Designing a nanobody against a DUF2171 protein

The target is a DUF2171 domain-containing protein from Alphaproteobacteria.

Target sequence: MADHDHSAIKEHMHVIGADGVHIGTVYHLDGERIKLTRADSGDGRHHYLPAGLVASVDGDTVRLSANAANAVDLFEE

Starting nanobody, numbered sequentially along the chain: QVQLVESGGGLVQPGGSLRLSCAASGITIYYQPVGWYRQAPGKQRELVARSRMYRSPKYADSVKGRFTISRDNDKSTVYLQMNSLKPEDTAVYYCNIIYISIEALKITWSWGQGTQVTVSS

This is the structural model for those sequences.
């Protein structure tokens, strides 16, 4: 797949808010949603974030365009 | 530190109502998602309702129209009004808050101890 369609998002990457706050860890890209690992969630479940929130991917870090508090408000189950 | 204390559980007949309360201390809930989860024996803990800062509350399909989440930010308290209760609503109900730990620079989940709701004739 082309690198420019979120293909740079890989398992184990850190997901941080625009404010640098750690939100979770990538399990994998599931369509237009980022599926987070269960190990980083406080309820033991995978949570999902819209891939459209991604602002950049740099090294092993996915940075979102929203601060962590706002991103958490968008958690899908 | 952040503490959550649930209350209002009990034994109720089918069709009855209960109001759960979750009192938060050590944090102002105005900026934080606050939710109710429940766990029946042998089941995973499931989201029931979540109060959100900028959007309408989120509800599990099984409780829509029967349960209403609300908050009183001045009292740092979140409520779950449960109407038309059914035996399948029997569970321990937990409130939770997701907040930012400045020390750890990450989101953190905090849970109450739970309150038992039993719906039985």
């Amino acid at each position: 797949m082309a690198d420019h369609d979120h293909s740079a998002i890989k398992e184990h990457m850190h997901v941080i808010g625009a404010d640098g706050v750690h939100i979770g860890t990538v399990y994998h890209l599931d369509g237009e949603r980022i599926k987070l690992t269960r190990a980083d969630s406080g309820d033991g479940r995978h949570h999902y974030l819209p891939a459209g929130l991604v602002a950049s991917v740099d090294g092993d870090t996915v940075r979102l365009s929203a601060n962590a508090a706002n991103a958490v408000d968008l958690f899908e189950e | 530190q952040v503490q959550l204390v649930e209350s209002g559980g009990g034994l109720v007949q089918p069709g009855g109502s209960l109001r759960l309360s979750c009192a938060a201390s050590g944090i102002t809930i105005y900026y934080q998602p606050v939710g109710w989860y429940r766990q029946a024996p042998g089941k995973q803990r499931e989201l029931v309702a979540r109060s959100r800062m900028y959007r309408s509350p989120k509800y599990a399909d099984s409780v829509k129209g029967r349960f209403t989440i609300s908050r009183d930010n001045d009292k740092s308290t979140v409520y779950l009004q449960m109407n038309s209760l059914k035996p399948e609503d029997t569970a321990v109900y937990y409130c939770n808050i997701i907040y930012i730990s400045i020390e750890a620079l990450k989101i953190t989940w905090s849970w109450g101890q739970g309150t038992q709701v039993t719906v039985s004739s």

All structures and binding effects described here are computed predictions, and none has been measured.

The binder's Lys106 rests against target His22, while its Ile107 forms a backbone hydrogen bond with that histidine and touches target Ile23, Val72 and Phe75. What happens with Lys106Gly and Ile107Leu, both in the CDR3 loop? The variant scores far below the starting design, and no reliable binding arrangement emerges. Glycine may loosen the paired backbone, or leucine may fit poorly, but the trial cannot separate them.

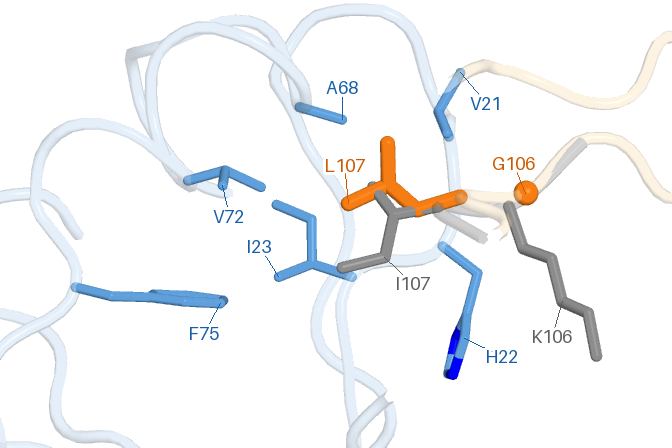
Ile107Leu and Lys106Gly near target His22, Ile23 and Val72, with old side chains gray, new ones orange and target residues blue. These views use one predicted model apiece and draw its polar contacts as dashes; the text counts only contacts that most of the models share.

What about two smaller side chains, Met53Val and Ile100Val, where the methionine's backbone bonds to target Asp73 and the isoleucine touches target Val21? This pair scores above the starting design and is carried forward. Val53 keeps the backbone bond, Val100 touches target Ala69 as well as Val21, and binder Lys58 gains a salt bridge to target Glu77. A compact valine may settle better against the small nonpolar patch, though either change could be responsible.

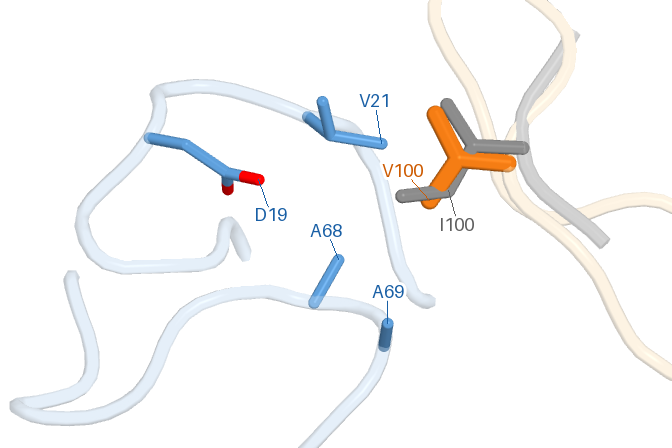
Ile100Val beside target Val21 and Ala69.

In CDR2, binder Arg52 lies against target Asp73. Does removing its charge with Arg52Leu matter? The variant scores level with the best design so far, so arginine stays. Leucine still touches Asp73, although binder Lys58 loses its salt bridge. Position 52 apparently does not need a positive charge, despite its acidic neighbor.

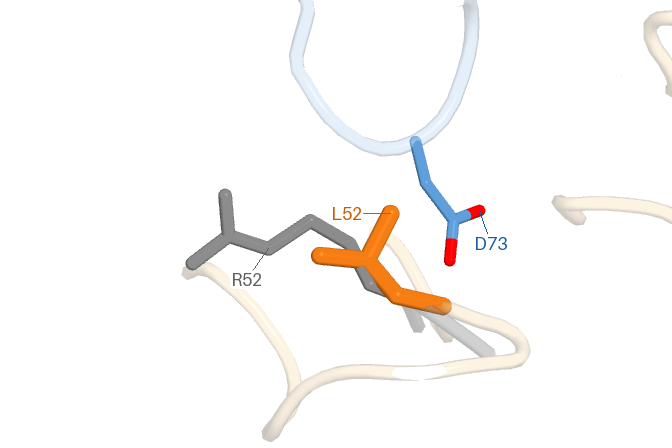
Arg52Leu beside target Asp73.

Suppose that same arginine changes through Arg52Phe, while Ile107Val shortens the side chain touching target Ile23, Val72 and Phe75. How does the pair fare? It scores above the best design so far, and both changes are kept. Phe52 lies against target Asp73, and Val107 gives up only the Phe75 contact. Binder Arg55 now bonds to the backbone of target Asp73 and Phe75, while Lys58 loses its links to the target. A broad ring and a shorter side chain may together let the loops seat better.

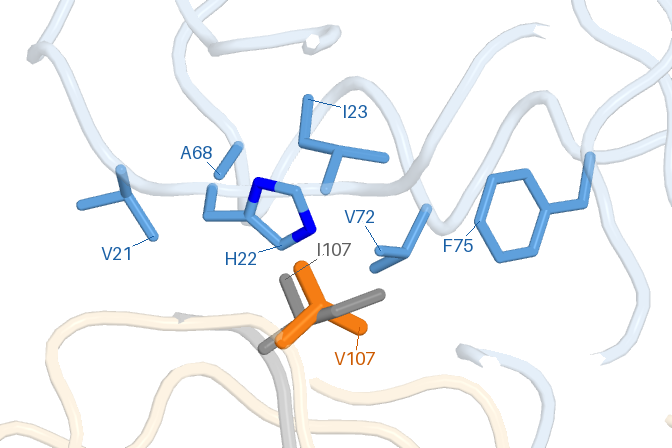
Ile107Val among target His22, Ile23, Val72 and Phe75.

Binder Tyr54 bonds through its backbone to target Asp73, and Ile98 touches target Val72. What do Tyr54Ser and Ile98Arg bring? The result scores below the best design so far. Ser54 adds a hydrogen bond to Asp73, and Arg98 bonds to the backbone of Val72 and reaches target Phe75, but binder Val100 loses target Val21. The new bonds may not repay the cost of putting a charge on a nonpolar patch.

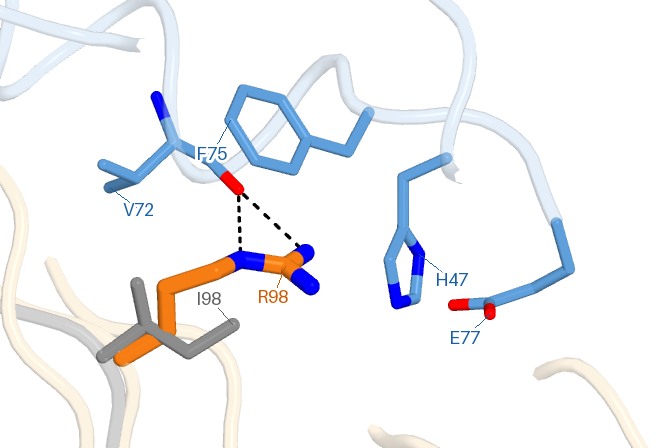
Ile98Arg near target Val72 and Phe75.

What follows from Pro33Asn and Val107Pro, when both old residues touch target Val72 and the valine also meets target Ile23 and pairs with the His22 backbone? The design scores far below the best so far and cannot be placed confidently on the target. Proline has no backbone amide hydrogen to donate and could disrupt the pairing, although the polar asparagine may also hurt.

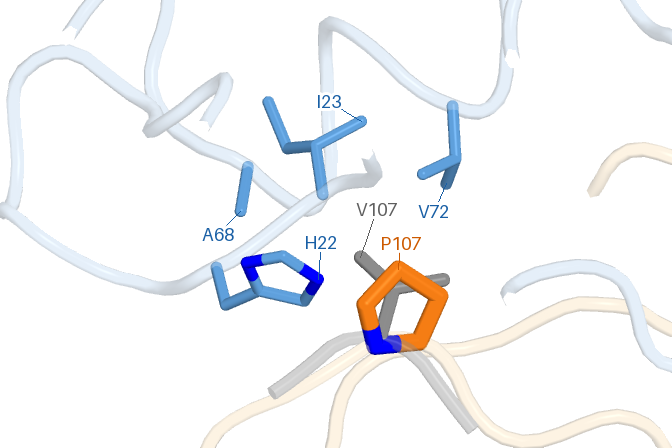
Val107Pro near target His22, Ile23 and Val72.

Binder Lys106 leans on target His22, so what does Lys106Arg do by itself? It scores about even with the best design so far and is not adopted. Arginine keeps the histidine contact and adds a salt bridge to target Asp40. Perhaps competition from water leaves that bridge with little net value.

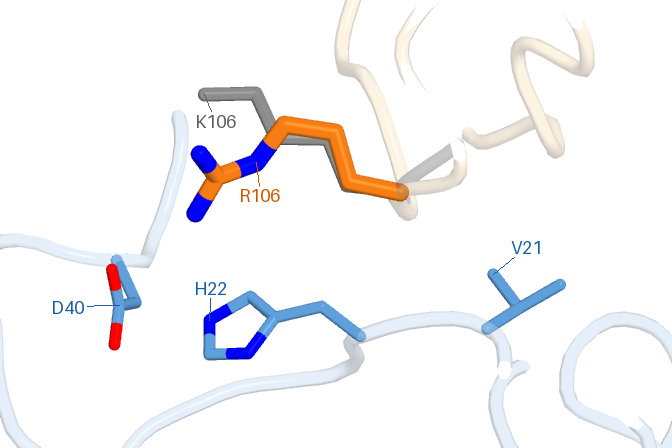
Lys106Arg with target His22 and Asp40.

Binder Trp109 spreads across target Ser41, Gly42, Asp43 and His47. How does Trp109His fare alongside Lys106Gln, which replaces the lysine on target His22? The pair scores far below the best design so far, with no dependable model of the complex. Histidine's smaller ring probably covers less of the target loop, but the glutamine's share is unknown.

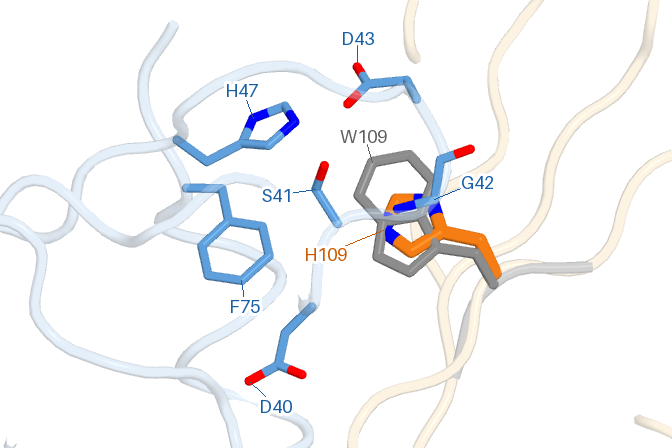
Trp109His laid onto the earlier design's pose, near target Ser41, Gly42, Asp43 and His47.

Pro33Thr adds a hydroxyl where proline touches target Val72, and Tyr54Phe removes one from the residue whose backbone bonds to target Asp73. Which way does the design move? It scores below the best so far. Thr33 only grazes Val72 and Asp73, while Phe54 keeps the backbone bond and binder Leu105 gains contact with target Val21. Looser packing at position 33 is a plausible cause.

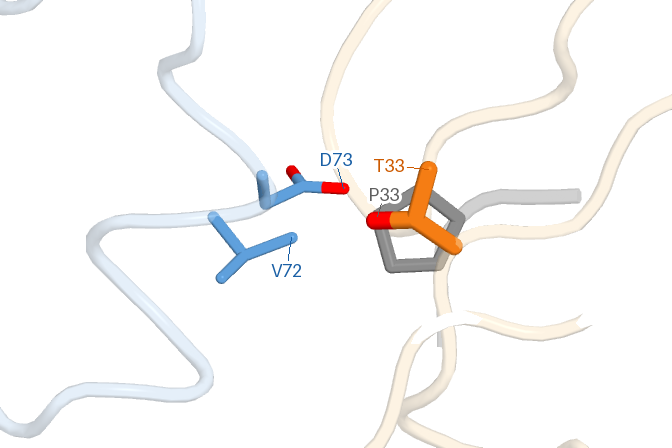
Pro33Thr beside target Val72 and Asp73.

What if Phe52Asn replaces the ring on target Asp73, and Trp109Tyr replaces the one spanning target Ser41 to Asp43 and His47? This variant scores far below the best design so far. Asn52 hardly reaches Asp73, and Tyr109 retains only Gly42 and Asp43. Binder Val53, Arg55 and Trp111 lose contacts too, which suggests that the larger rings help hold other residues against the target.

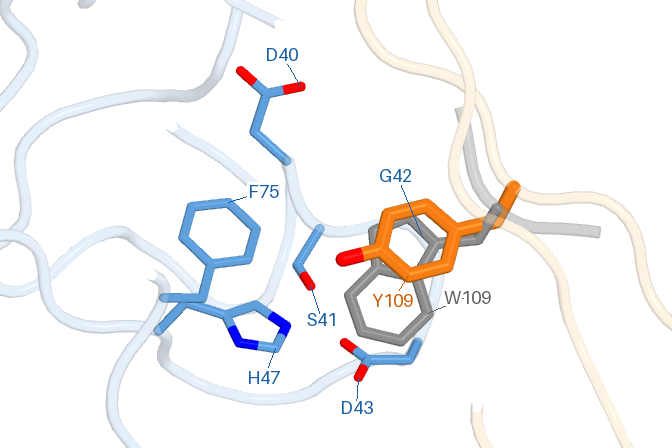
Trp109Tyr near target Ser41, Gly42, Asp43 and His47.

Binder Leu105 pairs backbone to backbone with target His22. What comes of Leu105Asn combined with Trp109His, at the tryptophan covering the loop around target Gly42? The combination scores far below the best design so far, and its placement is uncertain. Both trials containing His109 end this way, casting suspicion on the loss of tryptophan, though neither tests it alone.

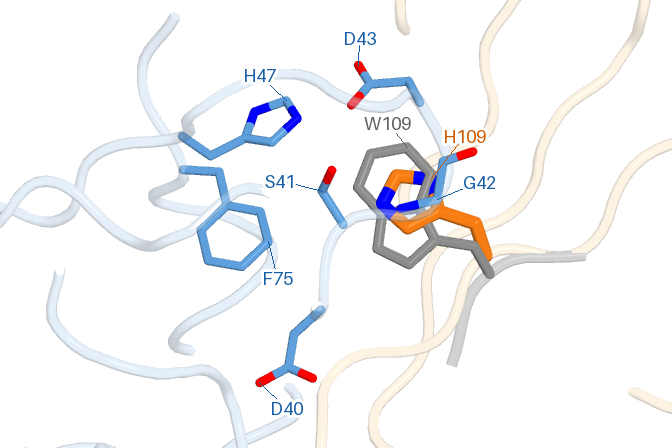
Trp109His overlaid on the earlier design's pose, beside target Gly42, Asp43 and His47.

Binder Arg55 bonds to the backbone of target Asp73 and Phe75 and touches Leu74, while binder Ile98 meets target Val72. What is the effect of Arg55Met with Ile98Leu? They score far below the best design so far, yielding no trustworthy complex. Methionine cannot supply arginine's side-chain hydrogen bonds, a likely cost, and leucine's different branching may add to it.

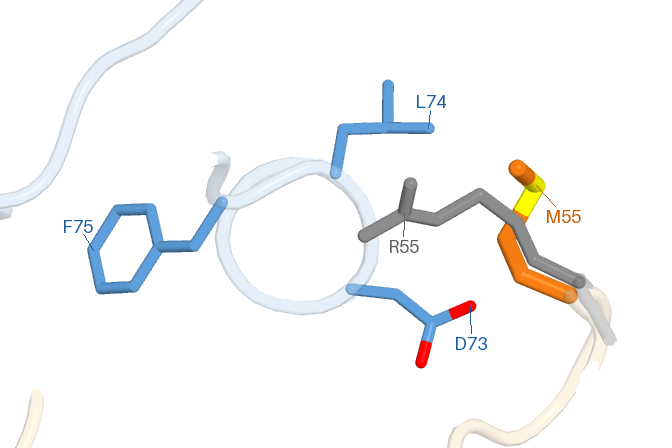
Arg55Met near target Asp73, Leu74 and Phe75.

In CDR1, binder Pro33 sits against target Val72. What does Pro33Val do alone? It scores above the best design so far and is carried forward. Valine touches both Val72 and Asp73 of the target. Elsewhere, binder Leu105 gains target Val21, and Trp109 lets go of target Ser41. Threonine has a similar shape but made only faint contact, so valine's wholly nonpolar side chain may be what suits this spot.

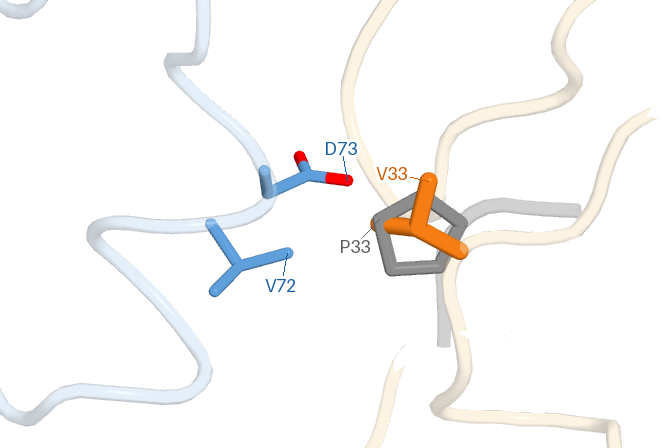
Pro33Val beside target Val72 and Asp73.

Are nonpolar side chains interchangeable here? Consider Phe52Leu at the contact with target Asp73, Leu105Ile at target Val21 and His22, and Val107Ile at target His22, Ile23 and Val72. Together they score far below the best design so far. Both isoleucines keep the old contacts, but Leu52 only brushes Asp73, and the bond to target Phe75 passes from binder Arg55 to Lys58. Leucine was tolerated in place of Arg52, so the drop may reflect undoing the Phe52 and Val107 combination. The contacts do not fully explain its size.

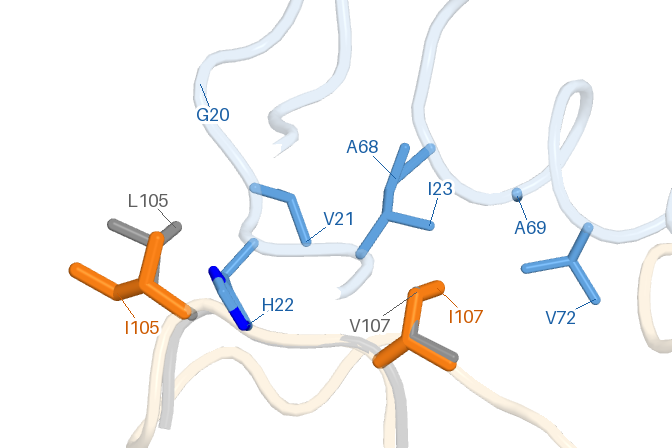
Val107Ile and Leu105Ile along target Val21, His22, Ile23 and Val72.

What happens when Arg55Ala shortens the residue bonding to the backbone of target Asp73 and Phe75, and Lys106Leu replaces the lysine on target His22? The design scores far below the best so far. Ala55 offers only a bond from its own backbone to Asp73, Leu106 makes scant contact, and binder Leu105 slips off target Val21. As with methionine, losing arginine's hydrogen bonds is a likely part of the cause.

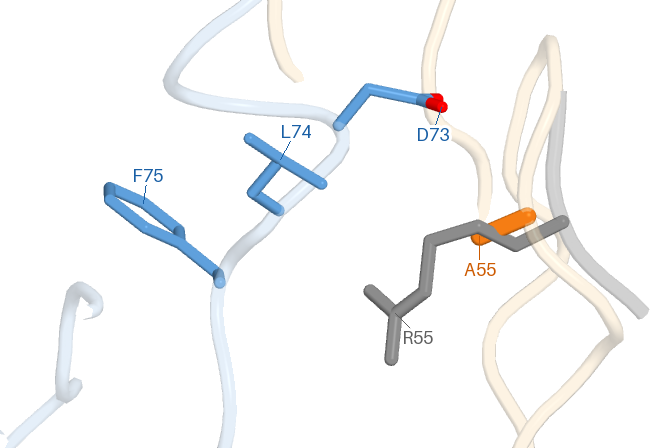
Arg55Ala near target Asp73, Leu74 and Phe75.

Binder Leu105 touches target Val21 and pairs with the His22 backbone. How does Leu105Arg compare? It scores about the same as the best design so far, which stays unchanged. Arginine keeps the pairing and trades the Val21 contact for a bond to the backbone of target Asp19, while binder Trp109 regains target Ser41. The backbone seems to matter more here than the side chain.

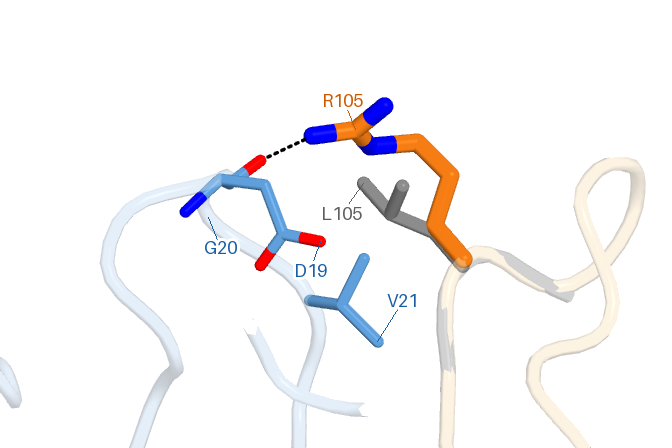
Leu105Arg near target Asp19, Gly20 and Val21.

Binder Arg50 forms salt bridges with target Asp43 and Glu77, while Phe52 and the backbone of Tyr54 meet target Asp73. Where do Arg50Asn, Phe52Ile and Tyr54Lys lead? The variant scores far below the best design so far, and its position on the target is unresolved. Neutral asparagine cannot replace the salt bridges, which is probably costly, but the other changes may contribute.

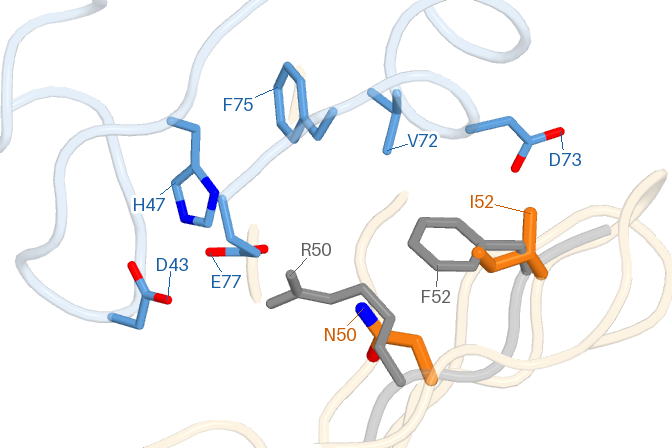
Phe52Ile and Arg50Asn near target Asp43, Asp73 and Glu77.

What about Val53Asn, where the backbone bonds to target Asp73, together with Val107Met, where valine pairs with target His22 and touches Ile23 and Val72? This pair scores far below the best design so far. The backbone bonds survive, and methionine additionally reaches target Val21, Ala68 and Ala69, but binder Val100 loses Ala69. The long side chain may crowd its neighbor, or asparagine may suit position 53 poorly. More contacts need not mean better predicted binding.

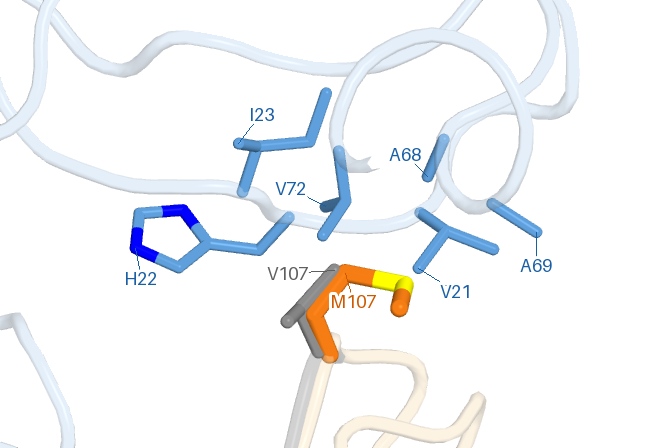
Val107Met among target Val21, Ile23, Ala68, Ala69 and Val72.

The backbone of binder Tyr54 bonds to target Asp73, Leu105 meets target Val21 and His22, and Lys106 rests on that same histidine. What do Tyr54Arg, Leu105Gly and Lys106Arg do together? They score above the best design so far, and all are kept. Arg54 adds a hydrogen bond to target Asn70, Gly105 preserves the backbone pairing, and Arg106 forms a salt bridge with target Asp40. Since Lys106Arg alone made little difference earlier, the gain may come from the Asn70 bond, glycine's flexibility or the combination.

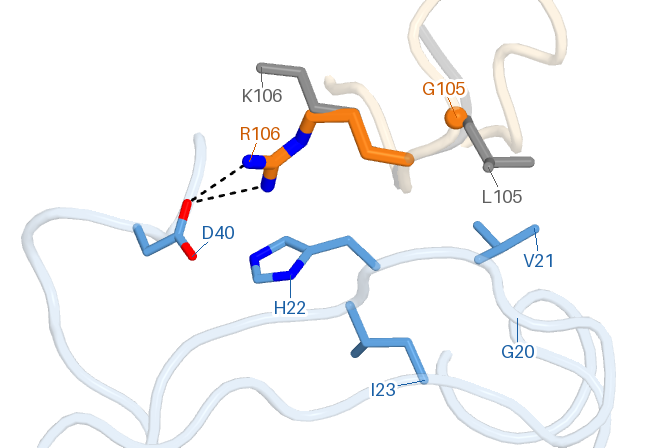
Lys106Arg and Leu105Gly near target Val21, His22 and Asp40.

This design is the best overall, scoring far above the start with a confidently predicted interface. It carries Pro33Val, Arg52Phe, Met53Val, Tyr54Arg, Ile100Val, Leu105Gly, Lys106Arg and Ile107Val.

Final sequence: QVQLVESGGGLVQPGGSLRLSCAASGITIYYQVVGWYRQAPGKQRELVARSFVRRSPKYADSVKGRFTISRDNDKSTVYLQMNSLKPEDTAVYYCNIIYVSIEAGRVTWSWGQGTQVTVSS

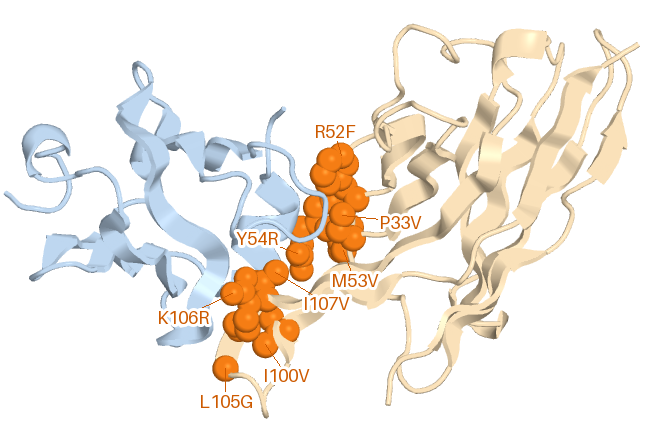
The whole final complex, with the target pale blue, the binder pale orange and side chains that differ from the start as orange spheres.

What, then, does this target want from a binder? The predictions favor compact nonpolar side chains on the patch formed by target Val21, Ile23, Ala69 and Val72: valine at binder positions 33, 100 and 107, and isoleucine at 98. Only Val33 shows its benefit in isolation. They also favor backbone pairing from binder positions 105 and 107 to target His22, with latitude in the side chain at 105 and lysine or arginine at 106.

Around that patch, the favored binder sets Phe52 against target Asp73 and Trp109 over target Gly42, Asp43 and His47, with its unchanged Tyr37 and Trp111 also meeting Asp43. Its Arg50 pairs with target Asp43 and Glu77, its Arg55 holds the target backbone at Asp73 and Phe75, and its Arg54 reaches target Asn70. Although the evidence comes from combined changes, the predictions argue against shrinking Trp109 or Phe52, removing Arg50 or Arg55, putting polar groups at 33 or 98, and placing proline or a long side chain at 107.